# Designing a nanobody against a Mesorhizobium glycosyltransferase

The target is a glycosyltransferase family 2 protein from an unclassified Mesorhizobium.

Target sequence: MTEASVVICADTLDRWDDLNAAIASVRRQTCPAREIILVVDNDEALLERARREIEGVFVTPNTNVRGLCGGRTTGAGLASAPVVAFLDDDAIADERWLDELLMPYAHPRVLGVGGRLEPLRRKPRPWWFLC

Starting nanobody, numbered sequentially along the chain: QVQLQESGGGLVQAGDSLRLSCAASGRTSLIIAMGWFRQAPGKEREFVAGIYGPGDITHYADFVKGRFTISRDNVKNTVYLQMNSLKPEDTAVYYCAARARYTESFDESEFSYWGQGTQVTVSS

Predicted complex (target, then binder):
Amino acid sequence: MTEASVVICADTLDRWDDLNAAIASVRRQTCPAREIILVVDNDEALLERARREIEGVFVTPNTNVRGLCGGRTTGAGLASAPVVAFLDDDAIADERWLDELLMPYAHPRVLGVGGRLEPLRRKPRPWWFLC
Amino acid sequence: QVQLQESGGGLVQAGDSLRLSCAASGRTSLIIAMGWFRQAPGKEREFVAGIYGPGDITHYADFVKGRFTISRDNVKNTVYLQMNSLKPEDTAVYYCAARARYTESFDESEFSYWGQGTQVTVSS
Repeated sequence: MTEASVVICADTLDRWDDLNAAIASVRRQTCPAREIILVVDNDEALLERARREIEGVFVTPNTNVRGLCGGRTTGAGLASAPVVAFLDDDAIADERWLDELLMPYAHPRVLGVGGRLEPLRRKPRPWWFLC
Repeated sequence: QVQLQESGGGLVQAGDSLRLSCAASGRTSLIIAMGWFRQAPGKEREFVAGIYGPGDITHYADFVKGRFTISRDNVKNTVYLQMNSLKPEDTAVYYCAARARYTESFDESEFSYWGQGTQVTVSS
């Protein structure tokens, strides 16, 4: 059975409500995510608040180059599922998003701002490839 | 909303091995870490081992490092504690615990869900 880890990158408390809506949309998926990883890029207040307030999400600081590429690399490196799916912190995933992405012939779908599917890799790709 | 059930305890002799299991049920998607604590008679409950997040990051108390191994079966929502080279001082009730939020600490106050405990007795 193919499963997906969902990686969400965030860098600002200004989108706190959007971030929580994005997370909620992943929880509503008809095909459940194996895990949700929130990578916080260079915002200690966001990191501390997310760790304190968000349940059932692995919250971690970005340990790679600052920015989206580094954040996605950090999250993909932690993912334990064979598929890694990326969702922007201001996007809402359709409830069938993961189900469709995991079908043998499914194509990635754009669901609001910035939904992506990336195959799990055992070796890191160069950061510019993930962008 | 999360229920934890331990199993695998028993009476063994010093030097023996034993494997504990902890099955999680209910809203298991809330769990980001699970661990084992133990309590000997007349003592406070103490951390033994924990397993955290994706990638199965493990932590061990100093007194058990090298003898015990924590692992997880994500399909069964079950966490195991393999206890090797058991000593009489390992005699205790072993509790499974789980939490829904990340913290840097493995203090027992950070764990919201607890099992009933399983007795491990190690005789000389």

Every structure and outcome here is a prediction, and none rests on a binding measurement.

## Trial 1

Binder Y52 rests against target F58, while binder A100 touches target E55 and shares a backbone hydrogen bond with target G56. What does Y52->A + A100->L do?

It is predicted to boost binding and becomes the reference, the design that subsequent mutations build on. A52 lets go of the target, and L100 keeps the alanine's contacts. Binder L30, I32 and R101 gain packing against target G56, F58 and R52, respectively, which may outweigh the lost ring.

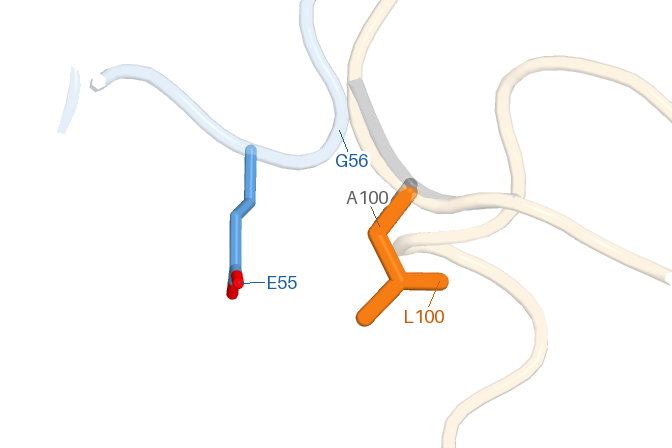
A100->L beside target E55 and G56, with the old side chain gray, the new one orange and target residues blue. Dashes in these pictures mark polar contacts in a single prediction; the description keeps to bonds found in a majority of the models.

## Trial 2

Binder L30 touches target G56, and binder R101 forms a salt bridge with target E55 and a hydrogen bond to target R52's backbone. How does L30->I + R101->Y fare?

It is a far poorer predicted binder, so the reference stays. No reliable pose emerges, perhaps because tyrosine cannot supply arginine's charge.

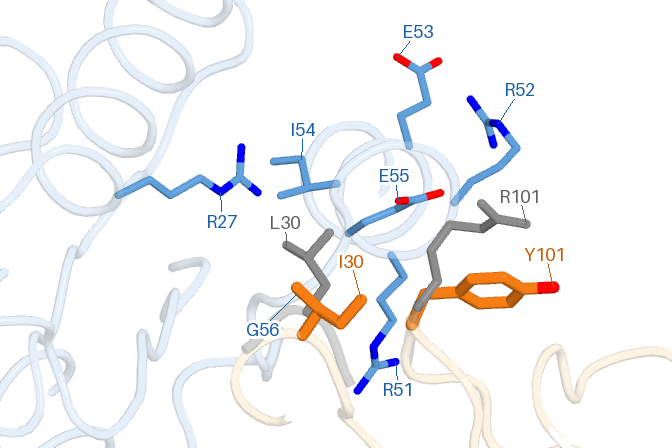
R101->Y and L30->I, with target R52, E55 and G56.

## Trial 3

Binder P54 lies against target E35, I37, F58 and L78, its flanking glycines graze the surface, and binder Y102 meets target R51 and F58. What follows from G53->F + P54->R + G55->A + Y102->W?

Predicted binding diminishes sharply, and the nanobody cannot be placed with confidence. Three enlarged residues in a row may crowd its CDR2 loop against a largely nonpolar patch.

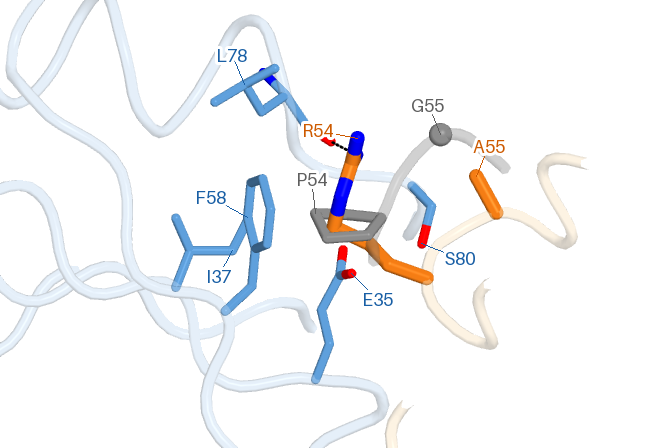
P54->R and G55->A, with target I37, F58 and L78.

## Trial 4

Binder L30 and L100 contact target G56, binder A52 has no steady partner, and binder E104 forms a salt bridge with target R51. What about L30->R + A52->E + L100->P + E104->R?

The result is a much poorer predicted binder with no dependable pose. Reversing the charge at 104 could repel target R51, though any of the mutations might contribute.

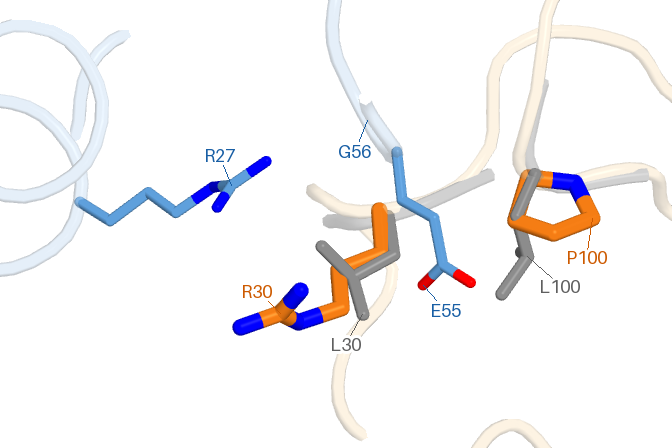
L100->P and L30->R, with target R27, E55 and G56.

## Trial 5

P54->A + Y102->F trims the binder's proline at target E35, I37, F58 and L78 and removes a hydroxyl from its ring at target R51 and F58. Which way does the prediction move?

The pair is predicted to diminish binding greatly. F102 keeps both partners, while A54 trades the proline's packing for a backbone hydrogen bond with target S80. Lost packing or the missing hydroxyl could be responsible.

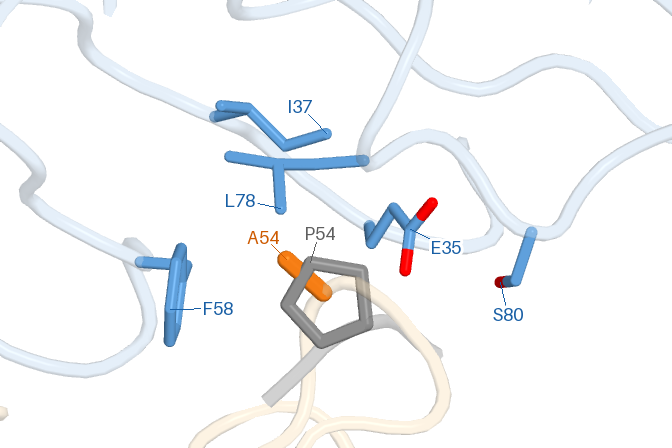
P54->A, with target E35, I37, F58, L78 and S80.

## Trial 6

Binder G53 grazes target F58, while binder A52, T103 and S105 have no lasting contacts. What comes of A52->Y + G53->K + T103->S + S105->D?

This is a poorer predicted binder. Y52 regains target F58, K53 brushes target R34, and binder G55 makes a backbone hydrogen bond with target L78. However, binder P54 and R101 stop packing against target E35 and R52, respectively, possibly offsetting those gains.

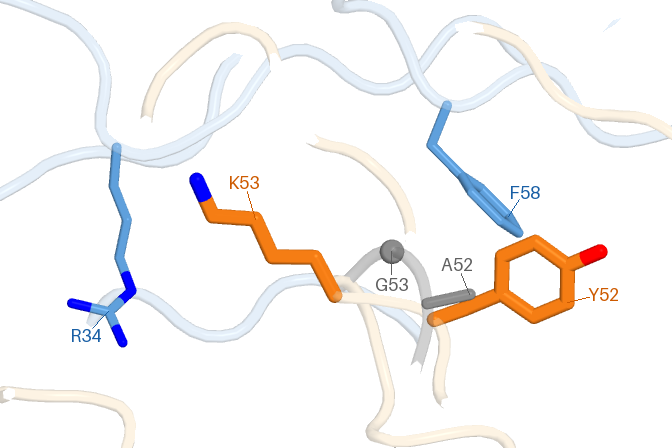
G53->K and A52->Y, with target R34 and F58.

## Trial 7

L30->V + P54->H shortens the binder residue at target G56 and replaces the proline beside target I37 and F58. How does the complex respond?

Predicted binding falls steeply, leaving no trustworthy pose. Histidine may be too large or polar for the proline's site, although the valine could also matter.

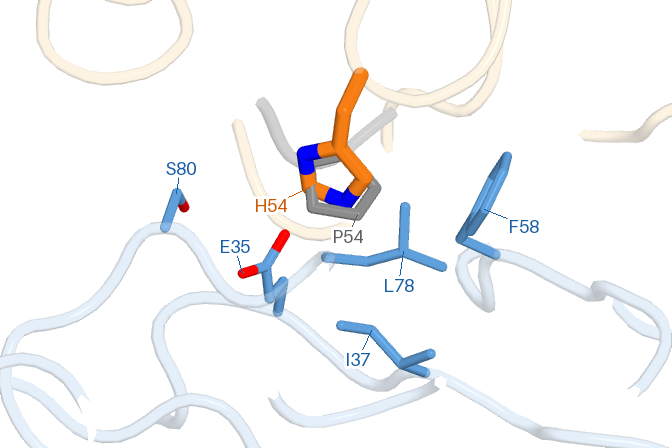
P54->H, with target I37, F58 and L78.

## Trial 8

Binder I32 spans target G56, V57 and F58, binder P54 covers the patch around target I37, and binder L100 and R101 meet target E55. What happens with I32->F + P54->I + L100->I + R101->K, which preserves every charge?

It is a far poorer predicted binder, and its placement is uncertain. Shape probably matters as well as chemical class: isoleucine branches closer to the backbone than leucine, and lysine lacks arginine's flat hydrogen-bonding group.

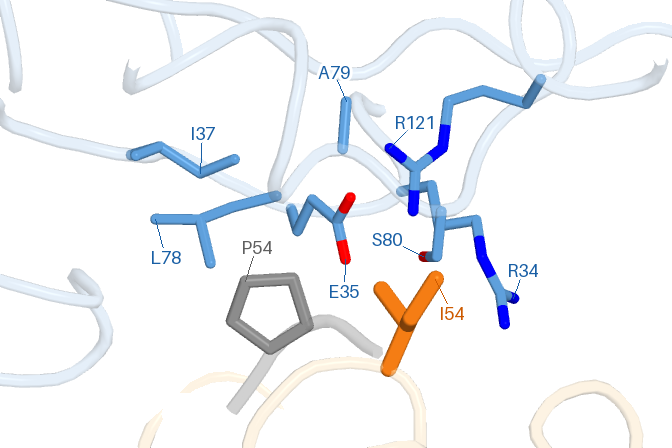
P54->I laid onto the reference pose, with target E35, I37 and L78.

## Trial 9

Binder I32, P54 and I57 all lean on target F58, which binder G53 skims. What is the effect of I32->G + G53->Y + P54->W + I57->M?

These mutations are predicted to diminish binding severely, and no convincing pose remains. Removing one side chain while adding two large rings plausibly spoils the fit around target F58.

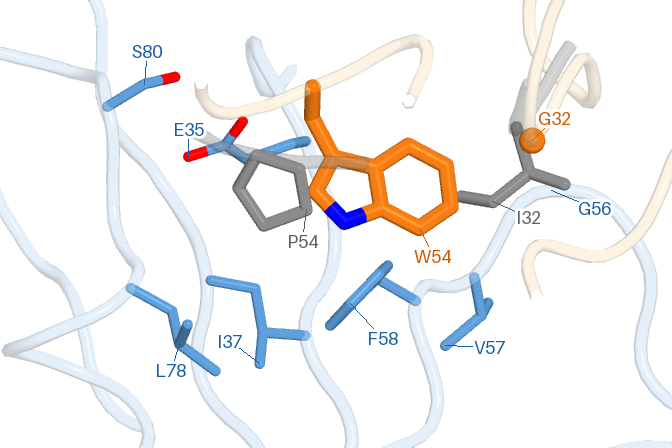
P54->W and I32->G laid onto the reference pose, with target I37, V57 and F58.

## Trial 10

Binder S29 grazes target G56, binder Y102 lies against target R51 and F58, and binder T103 has no steady partner. Where does S29->R + Y102->Q + T103->S lead?

It gives a better predicted binder and a new reference. Q102 keeps the tyrosine's partners and adds a hydrogen bond to target V59's backbone, while R29 and S103 gain nothing. Binder L30 adds a backbone hydrogen bond with target G56, though binder I32 leaves target V57 and F58. The added bonds may explain the gain.

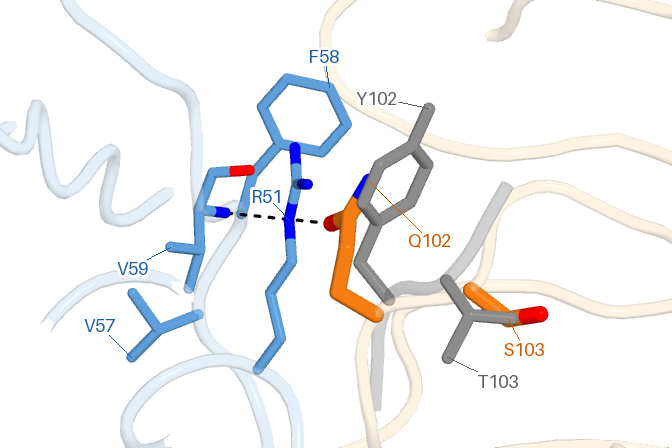
Y102->Q and T103->S, with target R51, F58 and V59.

## Trial 11

Binder L30 and L100 hydrogen-bond to target G56, binder R101 pairs with target E55, and binder Q102 reaches target V59. How does L30->Q + L100->H + R101->Y + Q102->A compare?

It is a much poorer predicted binder, without a credible pose. Losing both the arginine's charge and the side-chain amide at 102 is a plausible cause.

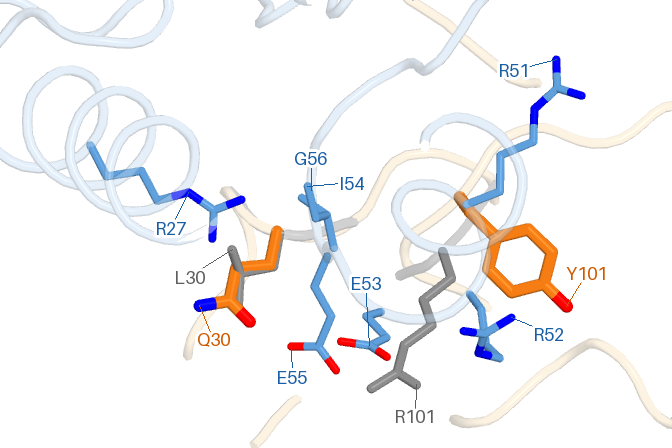
R101->Y and L30->Q laid onto the reference pose, with target R52, E55 and G56.

## Trial 12

Binder R29 and G53 skim target G56 and F58, respectively, binder Q102 bonds to target V59, and binder S105 has no stable contact. What should we expect from R29->S + G53->K + Q102->Y + S105->D?

The set is predicted to diminish binding. K53 brushes target R34 and F58, while S29 and D105 hold no steady contacts. Y102 packs as the glutamine did but lacks its hydrogen bond, which may be part of the cost.

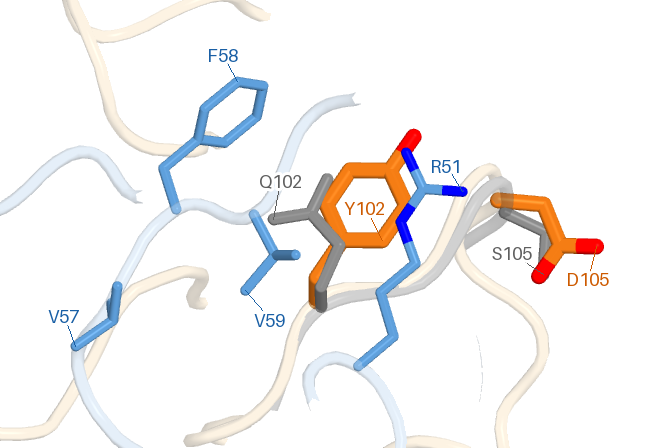
Q102->Y and S105->D, with target R51, F58 and V59.

## Trial 13

Binder G53 and Q102 sit as before, binder P54 touches target E35, I37 and F58, and binder R99 has no steady partner. What does G53->K + P54->A + R99->M + Q102->Y bring?

It is predicted to boost binding and becomes the reference. A54 packs against target I37 and F58, K53 grazes target R34, E35 and S80, Y102 keeps target F58, and M99 stays unengaged. Binder G55 gains a backbone hydrogen bond with target L78 and binder I32 regains target V57, while binder L30 loses its backbone bond.

K53, A54 and the return to Y102 each appeared in poorer variants, so context seems to matter. Perhaps lysine and alanine together let CDR2 settle differently, or M99 acts indirectly.

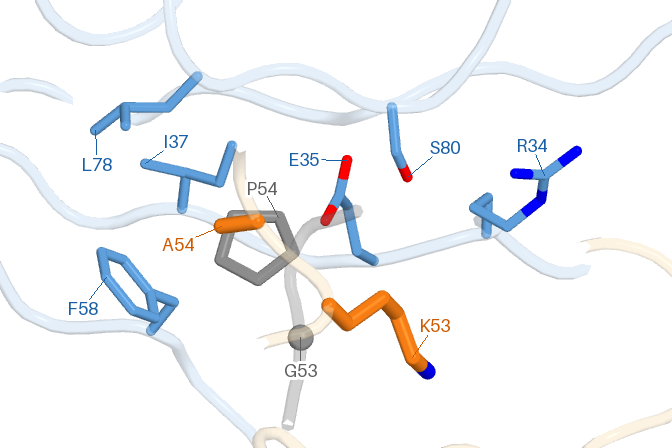
P54->A and G53->K, with target R34, E35, I37 and F58.

## Trial 14

Binder G55 now bonds to target L78, and binder R101 engages target R52 and E55. What if we make G55->R + R101->L?

Predicted binding diminishes greatly, with no reliable pose. Leucine cannot form the salt bridge, and position 55 may need glycine's small size or flexibility.

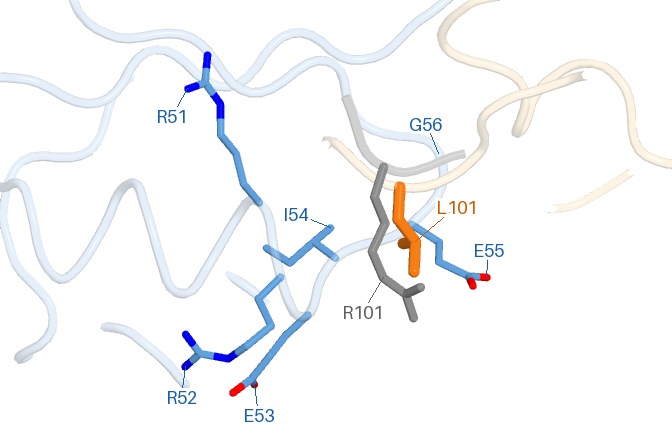
R101->L laid onto the reference pose, with target R52 and E55.

## Trial 15

In this reference, binder R29 forms a salt bridge with target E3, touches target P32 and bonds to target A33's backbone, while binder F106 has no lasting contact. How does R29->M + F106->W turn out?

It is a better predicted binder and is carried forward. M29 only grazes target G56, W106 finds no steady partner, and binder R101 adds packing against target I54. With the arginine's contacts at 29 gone, the interface does not readily explain the gain.

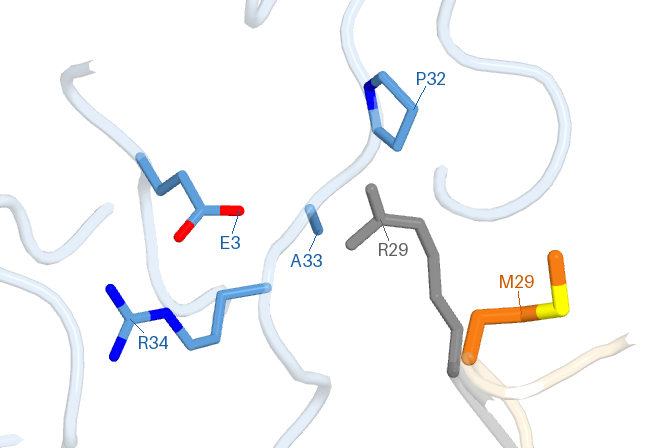
R29->M, with target E3, P32 and A33.

## Trial 16

Binder L30 and L100 contact target G56, binder G55 bonds to target L78, and binder R101 holds target R52, I54 and E55. What results from L30->F + G55->I + L100->P + R101->S?

The variant is a far poorer predicted binder, and its pose shifts. F30 reaches target R27, I55 meets target I37, F58 and L78, P100 keeps the backbone bond, and S101 bonds to the backbone of target R51 and I54. However, the salt bridges from binder positions 101 and 104 vanish, which may outweigh the new contacts.

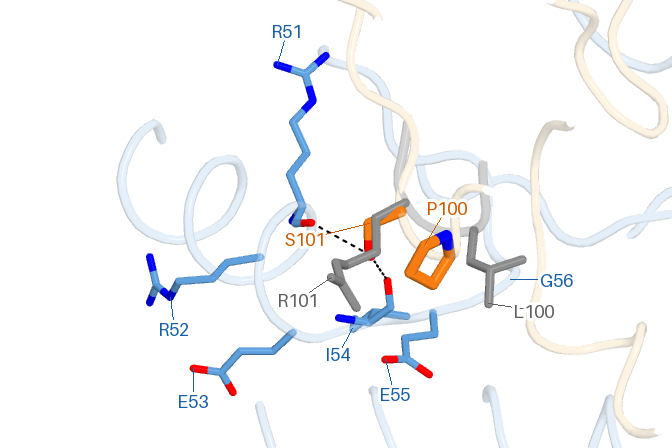
R101->S and L100->P, with target R51, I54, E55 and G56.

## Trial 17

Binder A52 only brushes target F58, and binder M34, D56 and D107 have no steady partners. What does M34->T + A52->Y + D56->G + D107->S change?

It is predicted to boost binding and becomes the reference. Y52 packs against target F58, while the other new residues remain unengaged. Binder M29 gains target R27 and A33, and binder A54 gains target I37, though packing on target I54 and E55 is lost. The ring contact may help, but trial 1 improved without it, so removing two negative charges or altering loop shape could matter too.

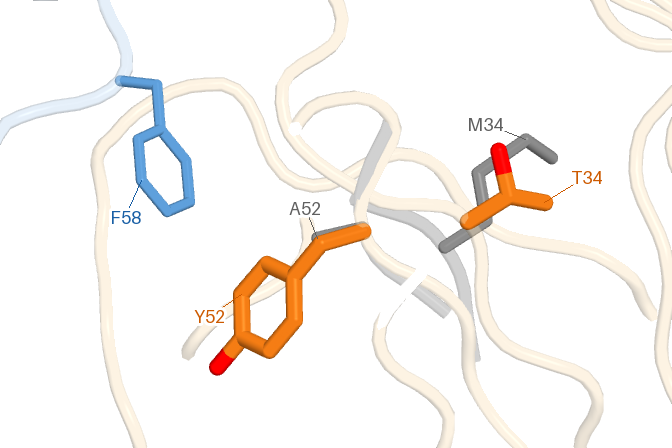
A52->Y and M34->T, with target F58.

## Trial 18

Binder K53 now bonds to target R34's backbone and rests against target E35, while binder L100 bonds to target G56. What happens with K53->D + L100->D?

The pair is predicted to diminish binding sharply. D53 merely grazes target E35 and S80, and D100 keeps its backbone bond but lies close to the negative charge of target E55. Binder M29 and L30 lose their packing, although binder R101 regains packing on target E55. Repulsion between acidic side chains is a likely cause.

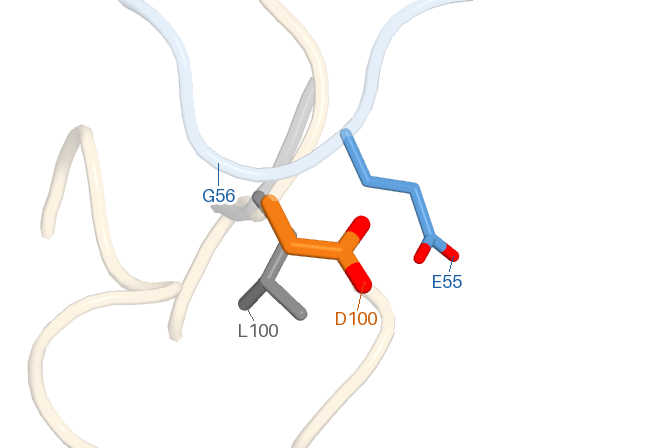
L100->D, with target E55 and G56.

## What the predictions favor

The best design comes from trial 17 and is a far better predicted binder than the start, with a confidently modelled interface.

Final sequence: QVQLQESGGGLVQAGDSLRLSCAASGRTMLIIATGWFRQAPGKEREFVAGIYKAGGITHYADFVKGRFTISRDNVKNTVYLQMNSLKPEDTAVYYCAAMLRYSESWSESEFSYWGQGTQVTVSS

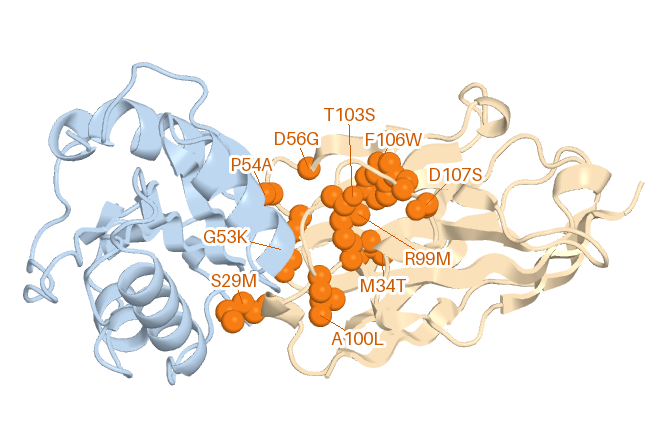
The whole final complex, with the target pale blue, the binder pale orange and side chains that differ from the start as orange spheres.

Because mutations always came in groups, preferences at single positions are inferences. The predictions favor nonpolar and aromatic packing around target F58, supplied by binder I32, Y52, A54 and Y102. Alanine at 52 and glutamine at 102 also appear in improved designs.

In the binder's CDR2, they favor a compact alanine or proline at 54, facing target I37, and glycine at 55, bonding to target L78's backbone. Alongside A54, lysine at 53 suits the neighborhood of target E35.

In CDR3, they favor arginine at 101, pairing with target E55 and bonding to target R52's backbone. Every variant replacing it is a far poorer predicted binder. Leucines at binder positions 30 and 100 suit target G56, through packing and a backbone hydrogen bond, respectively. Binder M29 adds packing against target R27 and A33, and framework N74 and V75 meet target R34 and M1.

The predictions argue against large residues at binder position 54, replacing binder L30, I32, G55 or R101, and placing acidic side chains beside target E35 and E55.